Q: A tryptophan sits on a strand of the target, amid a broad patch of nonpolar side chains. What protein is this, and what faces it?

A: The target is a Rad52/22 family double-strand break repair protein from Burkholderiaceae, possibly one domain of it, facing a helical minibinder of 83 residues. All structures here are computed, and every effect on binding is a model's judgement of the interface, not a measurement.

Q: Take these sequences.

Target: MRDPTMATQLHKLSLPFAKDDIKLLPKPLNPNNPIEYCELCGGHHSLPAQHIRYVGHAALTKRLLDVDPLWNWQPLVMNQDGTPRFDAQGGLWIELTVCGLTRLGYGHADGKSGGNAIKETIGDALRNAAMRFGAALELWHDAQLTQPEPVDLQPKHEAWSNTAPTANKPAYPQALFERNLPTWLNLIQNGQTHNSIRHKLETTYTLSTAQIAALATLGEHTHANH

Starting binder: SEEELEKEVEKRVEEFMDDVIIILGPQVKENKPELFERMKKSMKINIRQILKFKKNGSEEFAEALTDDAKLIAEVFMKKLLED

A model of the two together, with the target as the first chain:
Amino acid sequence: MRDPTMATQLHKLSLPFAKDDIKLLPKPLNPNNPIEYCELCGGHHSLPAQHIRYVGHAALTKRLLDVDPLWNWQPLVMNQDGTPRFDAQGGLWIELTVCGLTRLGYGHADGKSGGNAIKETIGDALRNAAMRFGAALELWHDAQLTQPEPVDLQPKHEAWSNTAPTANKPAYPQALFERNLPTWLNLIQNGQTHNSIRHKLETTYTLSTAQIAALATLGEHTHANH
Amino acid sequence: SEEELEKEVEKRVEEFMDDVIIILGPQVKENKPELFERMKKSMKINIRQILKFKKNGSEEFAEALTDDAKLIAEVFMKKLLED
Repeated sequence: MRDPTMATQLHKLSLPFAKDDIKLLPKPLNPNNPIEYCELCGGHHSLPAQHIRYVGHAALTKRLLDVDPLWNWQPLVMNQDGTPRFDAQGGLWIELTVCGLTRLGYGHADGKSGGNAIKETIGDALRNAAMRFGAALELWHDAQLTQPEPVDLQPKHEAWSNTAPTANKPAYPQALFERNLPTWLNLIQNGQTHNSIRHKLETTYTLSTAQIAALATLGEHTHANH
Repeated sequence: SEEELEKEVEKRVEEFMDDVIIILGPQVKENKPELFERMKKSMKINIRQILKFKKNGSEEFAEALTDDAKLIAEVFMKKLLED
């Protein structure tokens, strides 16, 4: 796996990210100032603030998969009970492996706790490690730093999304639904339940009312089947 | 044991990939077998990590990894459907 094409794949990590993939992290100059709406980033935080550009977690994950479908990461240090070891500041060191090469990263979720803090810490550590492979390095070396704005930092740093890593499920494409009806009918005839199939589809997609009804009646003599 | 974990990982990966075929249809495996295998390998890595942390009682960490694996799965499923 380590050949000239590996170096070419690694270079893809450093390609620019689309404008929409770049997020703003406010860094208030005085966090004790009143919380206000920020016109630059659309968030609420103390003003004035600098805004640091960073790549969102979903965009980075997609880039990593495009470069190496087998990329992975793990905590650098584990406690004796096998849980990840966080440092005294609540930060996490990780190892990021891409195309067989491993580099360290460090991240933390300033002022947060619980499940969102863990996701933010992981996202921050991955961005930090990926930068050492060249990902989004131009945000770090670009002379155009986030301009100071009259905003203040809130401890509402987002790793995946604003409040929770909830993803809206896309609608199940109607053409694909119709194409797969014979396959699902065969599964039902061989012992699968209508609800089992529906549940599996709904893990990833949103089904329309019509799709739910069509699936629920599948195989009940609503068509000529031979 | 480590052998028991790997056995559970293989079982969970096969179940997941069977579900992908139910969700997307059997043609995705036939039309893009290399991509399908890449997905299987990627999901195996992620599932192993999730199971390790669940067994160690790190439920919040395992939940975060599960959400990440869902994101990864969504990326692959979109690629499997592209023409």

Edited residues are the binder's, and their partners are the target's unless stated. Each design is compared with the parent, the best so far. What does isoleucine 23 to glutamate do?

A: Ile23, on the first helix, rests against Lys200, Leu201 and Tyr205 and makes a backbone hydrogen bond to Tyr172. The edit is a large predicted loss. The binder has no reliable placement, probably because a charge suits this greasy niche poorly.

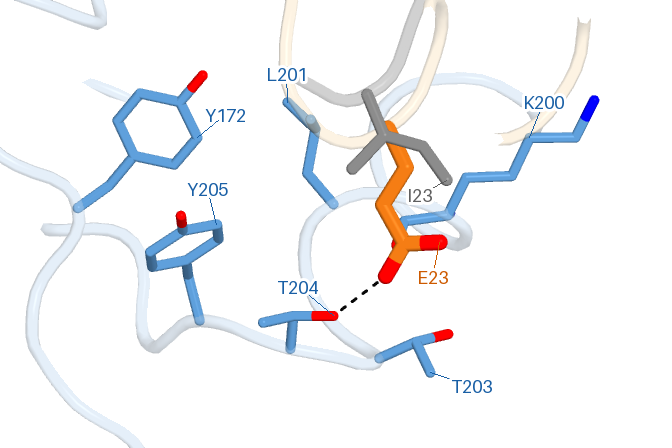
Isoleucine 23 to glutamate near target Lys200, Leu201 and Tyr205, with the old side chain gray, the new orange and target residues blue. Only one of the repeated predictions is pictured each time, with dashes for its possible hydrogen bonds; some don't hold up in repeat predictions, and the text doesn't count them.

Q: What about asparagine 56 to glutamine, leucine 71 to glycine and phenylalanine 76 to isoleucine?

A: Asn56, on the third helix, hydrogen-bonds to the Gly82 backbone. On the fourth, Leu71 meets target Ala58 and Thr61, and Phe76 covers Leu65 and Pro69. Together the edits are predicted to be damaging. Gln56 drops the bond, Gly71 has no lasting partner and Ile76 only grazes Leu65, so lost packing may contribute.

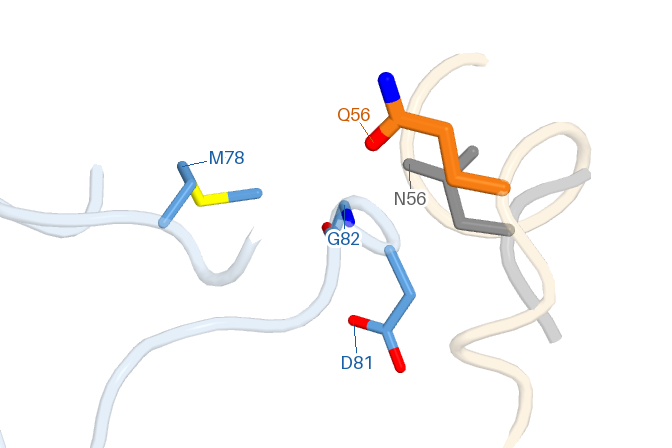
Asparagine 56 to glutamine beside target Met78, Asp81 and Gly82.

Q: And isoleucine 72 to glutamine with phenylalanine 76 to tyrosine?

A: Both original residues lean on target Leu65, and Phe76 also on Pro69. The pair is predicted to be tolerated, and the parent stays. Both replacements keep Leu65, and Gln72 adds Thr61 and Trp71, perhaps offsetting the loss of Pro69.

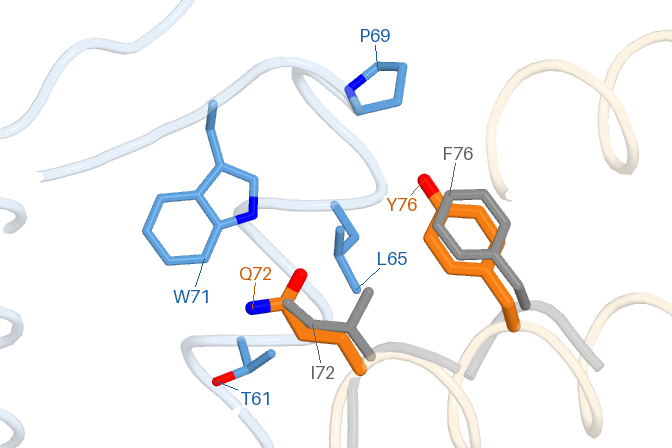
Isoleucine 72 to glutamine and phenylalanine 76 to tyrosine near target Thr61, Leu65, Pro69 and Trp71.

Q: How does phenylalanine 53 to tyrosine fare?

A: Phe53, on the third helix, lies against Pro75, Met78 and Pro84. The prediction is essentially unchanged. Tyr53 keeps only Met78, and binder Phe61 slips off Ile118, suggesting some slack here.

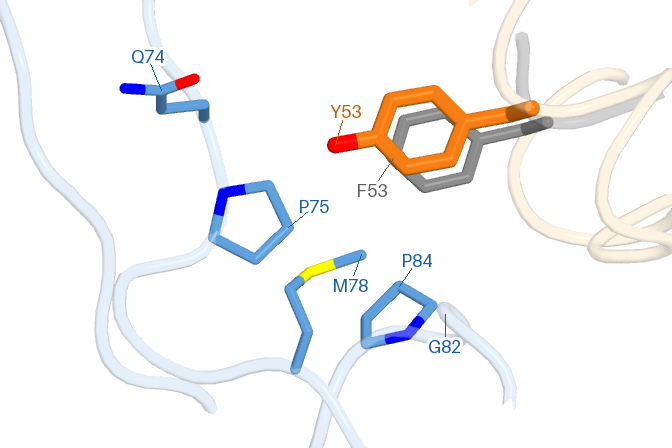
Phenylalanine 53 to tyrosine near target Pro75, Met78 and Pro84.

Q: Suppose phenylalanine 53 to methionine comes with aspartate 67 to glutamate?

A: Phe53 covers that proline-rich patch, while Asp67 forms a salt bridge with Lys119. These edits are predicted to be tolerated, without displacing the parent. Met53 holds Met78 and Pro84, and Glu67 keeps the bridge. Similar chemistry apparently suffices, although the third helix lets go of Leu70 at binder Ile45.

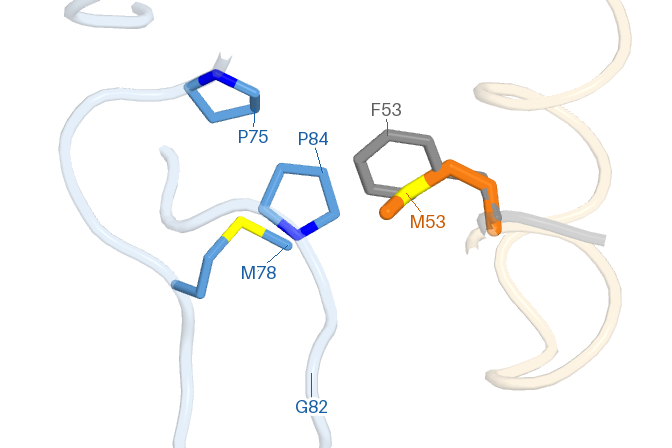
Phenylalanine 53 to methionine near target Pro75, Met78 and Pro84.

Q: What follows from leucine 24 to alanine and glutamate 60 to proline?

A: Leu24 touches Tyr205 and makes a backbone hydrogen bond to Asn180; Glu60 sits against Gly114. A large predicted loss follows, with no dependable model of the complex. Alanine removes nonpolar bulk and proline may disturb the fourth helix; either could be responsible.

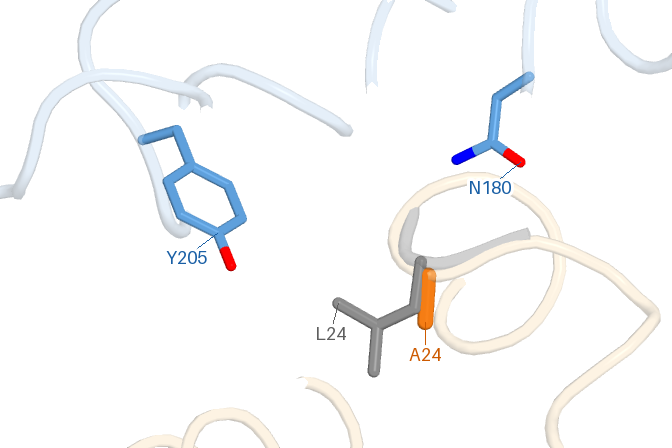
Leucine 24 to alanine beside target Asn180 and Tyr205.

Q: Consider isoleucine 23 to glutamine, asparagine 56 to glutamate and serine 58 to aspartate.

A: Ile23 fills its niche, Asn56 bonds to Gly82, and Ser58, in a loop, brushes Thr83 and Pro84. The set is predicted to be severely damaging. Gln23 gains hydrogen bonds to Thr204 and the Lys200 backbone but leaves Tyr205, Glu56 loses its bond, and Asp58 stays peripheral. New polar bonds may be a poor substitute for nonpolar fit.

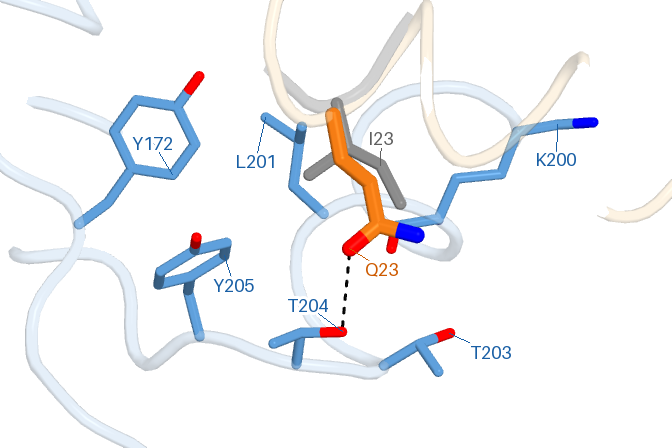
Isoleucine 23 to glutamine near target Lys200, Thr204 and Tyr205.

Q: What of isoleucine 23 to phenylalanine, leucine 71 to glutamine and isoleucine 72 to tyrosine?

A: Ile23 meets Leu201 and its neighbours, while Leu71 and Ile72 line the target helix bearing Thr61 and Leu65. The predicted loss is large. No trustworthy arrangement emerges, so contacts cannot explain it, though the larger rings might crowd the interface.

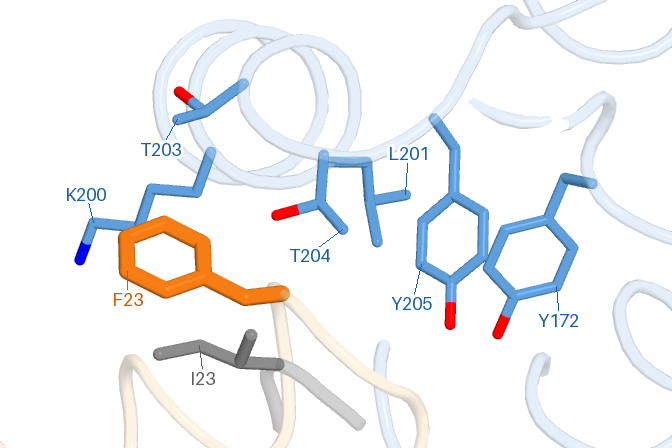
Isoleucine 23 to phenylalanine near target Lys200, Leu201 and Tyr205.

Q: And isoleucine 23 to methionine with phenylalanine 53 to leucine?

A: Ile23 reaches Tyr205, and Phe53 spans Pro75, Met78 and Pro84. This design is predicted to be strongly damaging. Met23 misses Tyr205, and Leu53 retains only Pro84. Since position 53 accepts other replacements, isoleucine's branched shape may be what is missing, though the edits are not separated.

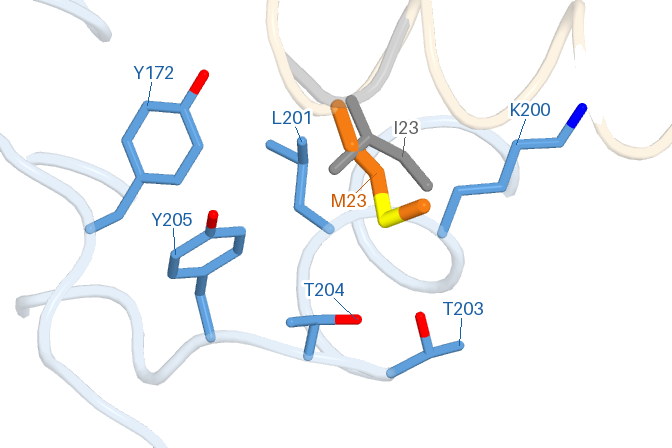
Isoleucine 23 to methionine near target Lys200, Leu201 and Tyr205.

Q: What comes of lysine 41 to glutamate, aspartate 68 to glutamate and lysine 79 to arginine?

A: Lys41 rests on Leu70, Asp68 hydrogen-bonds to His57 and touches Trp160, and Lys79 pairs with Asp66. The result is a predicted gain, and this design becomes the parent. Arg79 keeps the salt bridge and adds a hydrogen bond to the Lys62 backbone. Glu41 skims Leu70, and Glu68 sits loosely among His57, Trp73 and their neighbours. Arginine's extra bond is a plausible cause, but no edit can be credited alone.

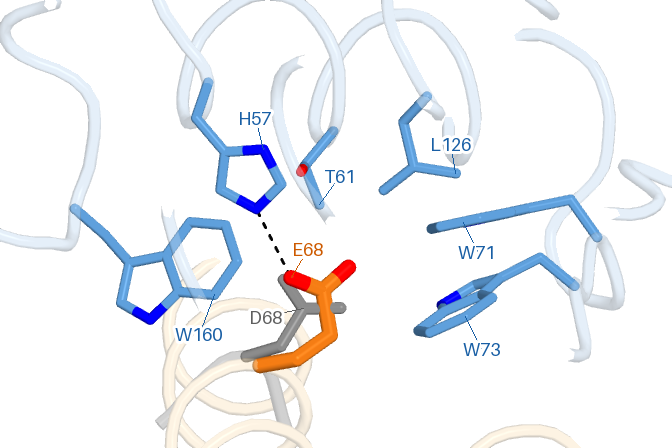
Aspartate 68 to glutamate near target His57, Trp71, Trp73 and Trp160.

Q: What does phenylalanine 61 to serine do?

A: Phe61, on the fourth helix, nestles among Trp73, Pro75, Pro84, Phe86, Leu92, Ile118 and Ile122. Serine is predicted to be damaging. It just reaches Ile118, and binder Phe53 and Asn56 lose contacts too. The ring probably fills the pocket and steadies its neighbours.

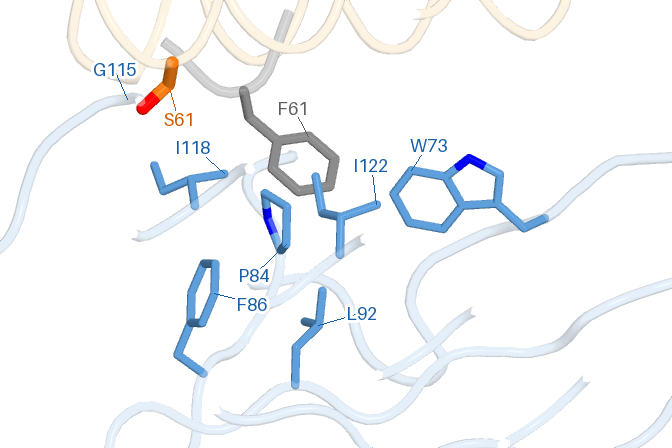
Phenylalanine 61 to serine near target Trp73, Phe86, Leu92 and Ile118.

Q: And aspartate 67 to glutamate alone?

A: Asp67 forms its salt bridge with Lys119. The edit is predicted to be neutral and is not kept. Glu67 loses the bridge but touches Lys119 and Trp160, so that pairing seems dispensable.

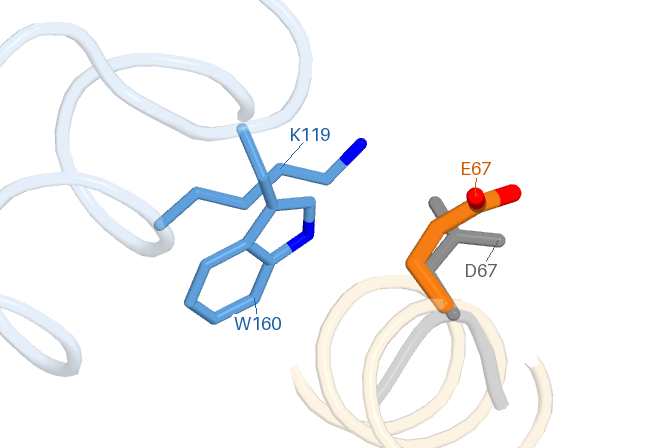
Aspartate 67 to glutamate beside target Lys119 and Trp160.

Q: How about glutamine 27 to tryptophan?

A: Gln27, on the second helix, has no regular partner. Tryptophan is predicted to be tolerated, leaving the parent in place. It lies against Leu176, Arg179 and Asn180, but covering this largely polar surface apparently adds little.

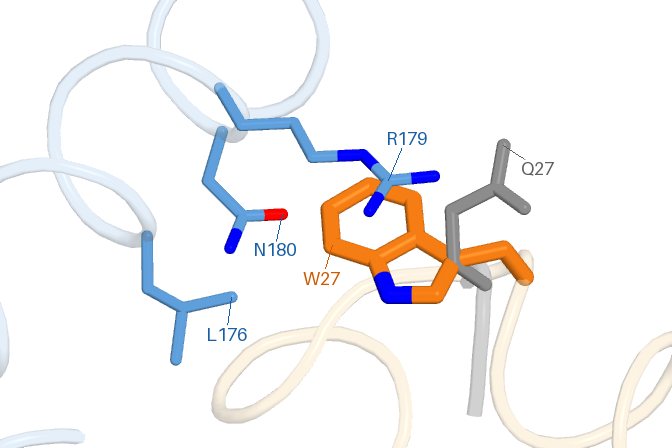
Glutamine 27 to tryptophan near target Leu176, Arg179 and Asn180.

Q: What happens with phenylalanine 76 to glycine?

A: Phe76 covers target Leu65 and Pro69. Here the outcome is a predicted loss. Gly76 holds neither, and glycine also tends to loosen helices. Given the earlier tyrosine design, a large ring against Leu65 seems useful.

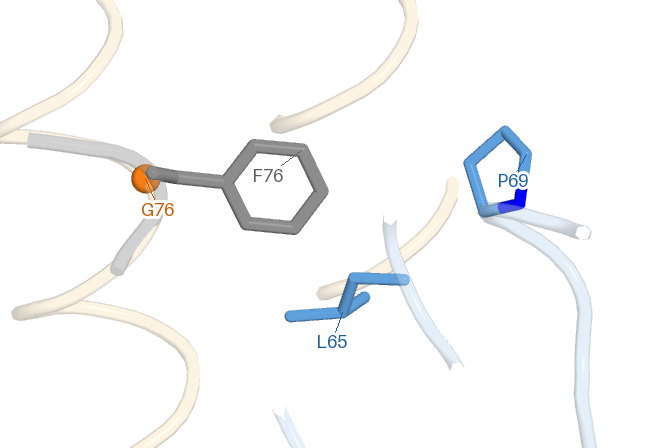
Phenylalanine 76 to glycine beside target Leu65 and Pro69.

Q: Take arginine 79 to glutamine with leucine 81 to tryptophan.

A: Arg79 links Asp66 and the Lys62 backbone, and Leu81 touches Leu176. The pair brings a large predicted loss. Uncharged Gln79 only brushes Asp66, while Trp81 trades Leu176 for Pro173. Both the missing charge and the altered packing could matter.

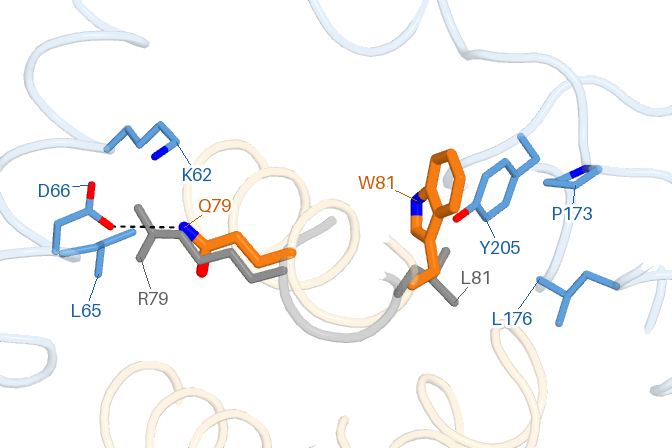
Arginine 79 to glutamine and leucine 81 to tryptophan near target Lys62, Asp66, Pro173 and Leu176.

Q: What about glutamate 60 to aspartate, phenylalanine 61 to valine and arginine 79 to glutamate?

A: In this parent Glu60 touches Gly114 and Ile118, Phe61 fills its pocket, and Arg79 pairs with Asp66. The combination is predicted to be damaging. Asp60 keeps Ile118, Val61 reaches only Pro84, and Glu79 bridges to Lys62 but sits near the like-charged Asp66. An underfilled pocket and repulsion are both plausible causes.

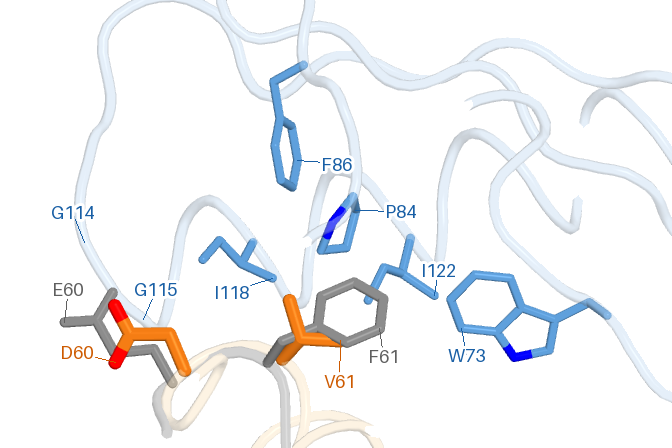
Glutamate 60 to aspartate and phenylalanine 61 to valine near target Trp73, Pro84 and Ile118.

Q: And asparagine 56 to alanine with serine 58 to alanine?

A: Asn56 hydrogen-bonds to Gly82, and Ser58 lightly meets Thr83 and Pro84. These edits are predicted to be advantageous, and both pass into the new parent. Ala56 stays against Gly82 without the bond, and binder Ala58 settles on Thr83. Small nonpolar groups may fit this target loop more snugly, though their shares are unknown.

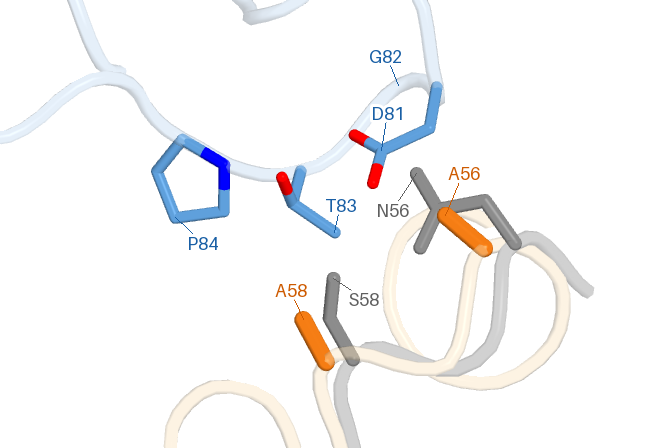
Asparagine 56 to alanine and serine 58 to alanine beside target Gly82, Thr83 and Pro84.

Q: What does arginine 38 to aspartate do?

A: Arg38, on the third helix, leans on Pro69. The reversal is a predicted gain and is carried forward. Asp38 keeps Pro69 and forms a salt bridge with Arg2, so it likely succeeds by offering the opposite charge.

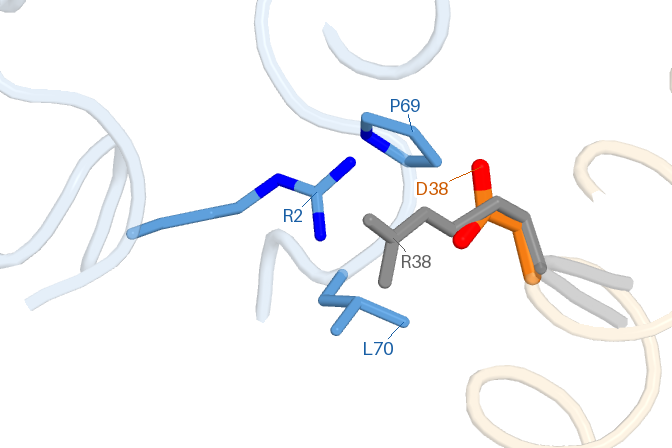
Arginine 38 to aspartate near target Arg2, Pro69 and Leu70.

Q: Which design is best overall?

A: That one, a large predicted gain over the start. It carries Asp38, Glu41, Ala56, Ala58, Glu68 and Arg79, and in its confidently modelled interface Glu68 hydrogen-bonds to target Trp73.

Final binder: SEEELEKEVEKRVEEFMDDVIIILGPQVKENKPELFEDMKESMKINIRQILKFKKAGAEEFAEALTDEAKLIAEVFMKRLLED

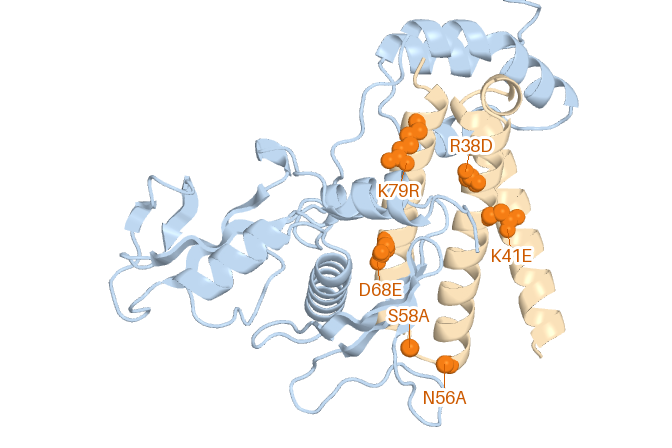
The final complex, with the target pale blue, the binder pale orange and side chains differing from the start as orange spheres.

Q: So what does this target want from a binder?

A: The predictions favor nonpolar anchors: isoleucine at binder position 23 against Leu201 and Tyr205, phenylalanine at 61 in the pocket beside Trp73, and an aromatic ring at 76 over Leu65. Around these they favor an acid at 38 facing Arg2 and, on evidence from combined edits, arginine at 79 facing Asp66 and alanines at 56 and 58. Positions 27, 53 and 67 allow some variation without predicted benefit.

They argue against replacing Ile23 or shrinking Phe61 or Phe76. Less certainly, they disfavor losing the positive charge at 79, putting proline at 60, and replacing the leucines at 24, 71 and 81.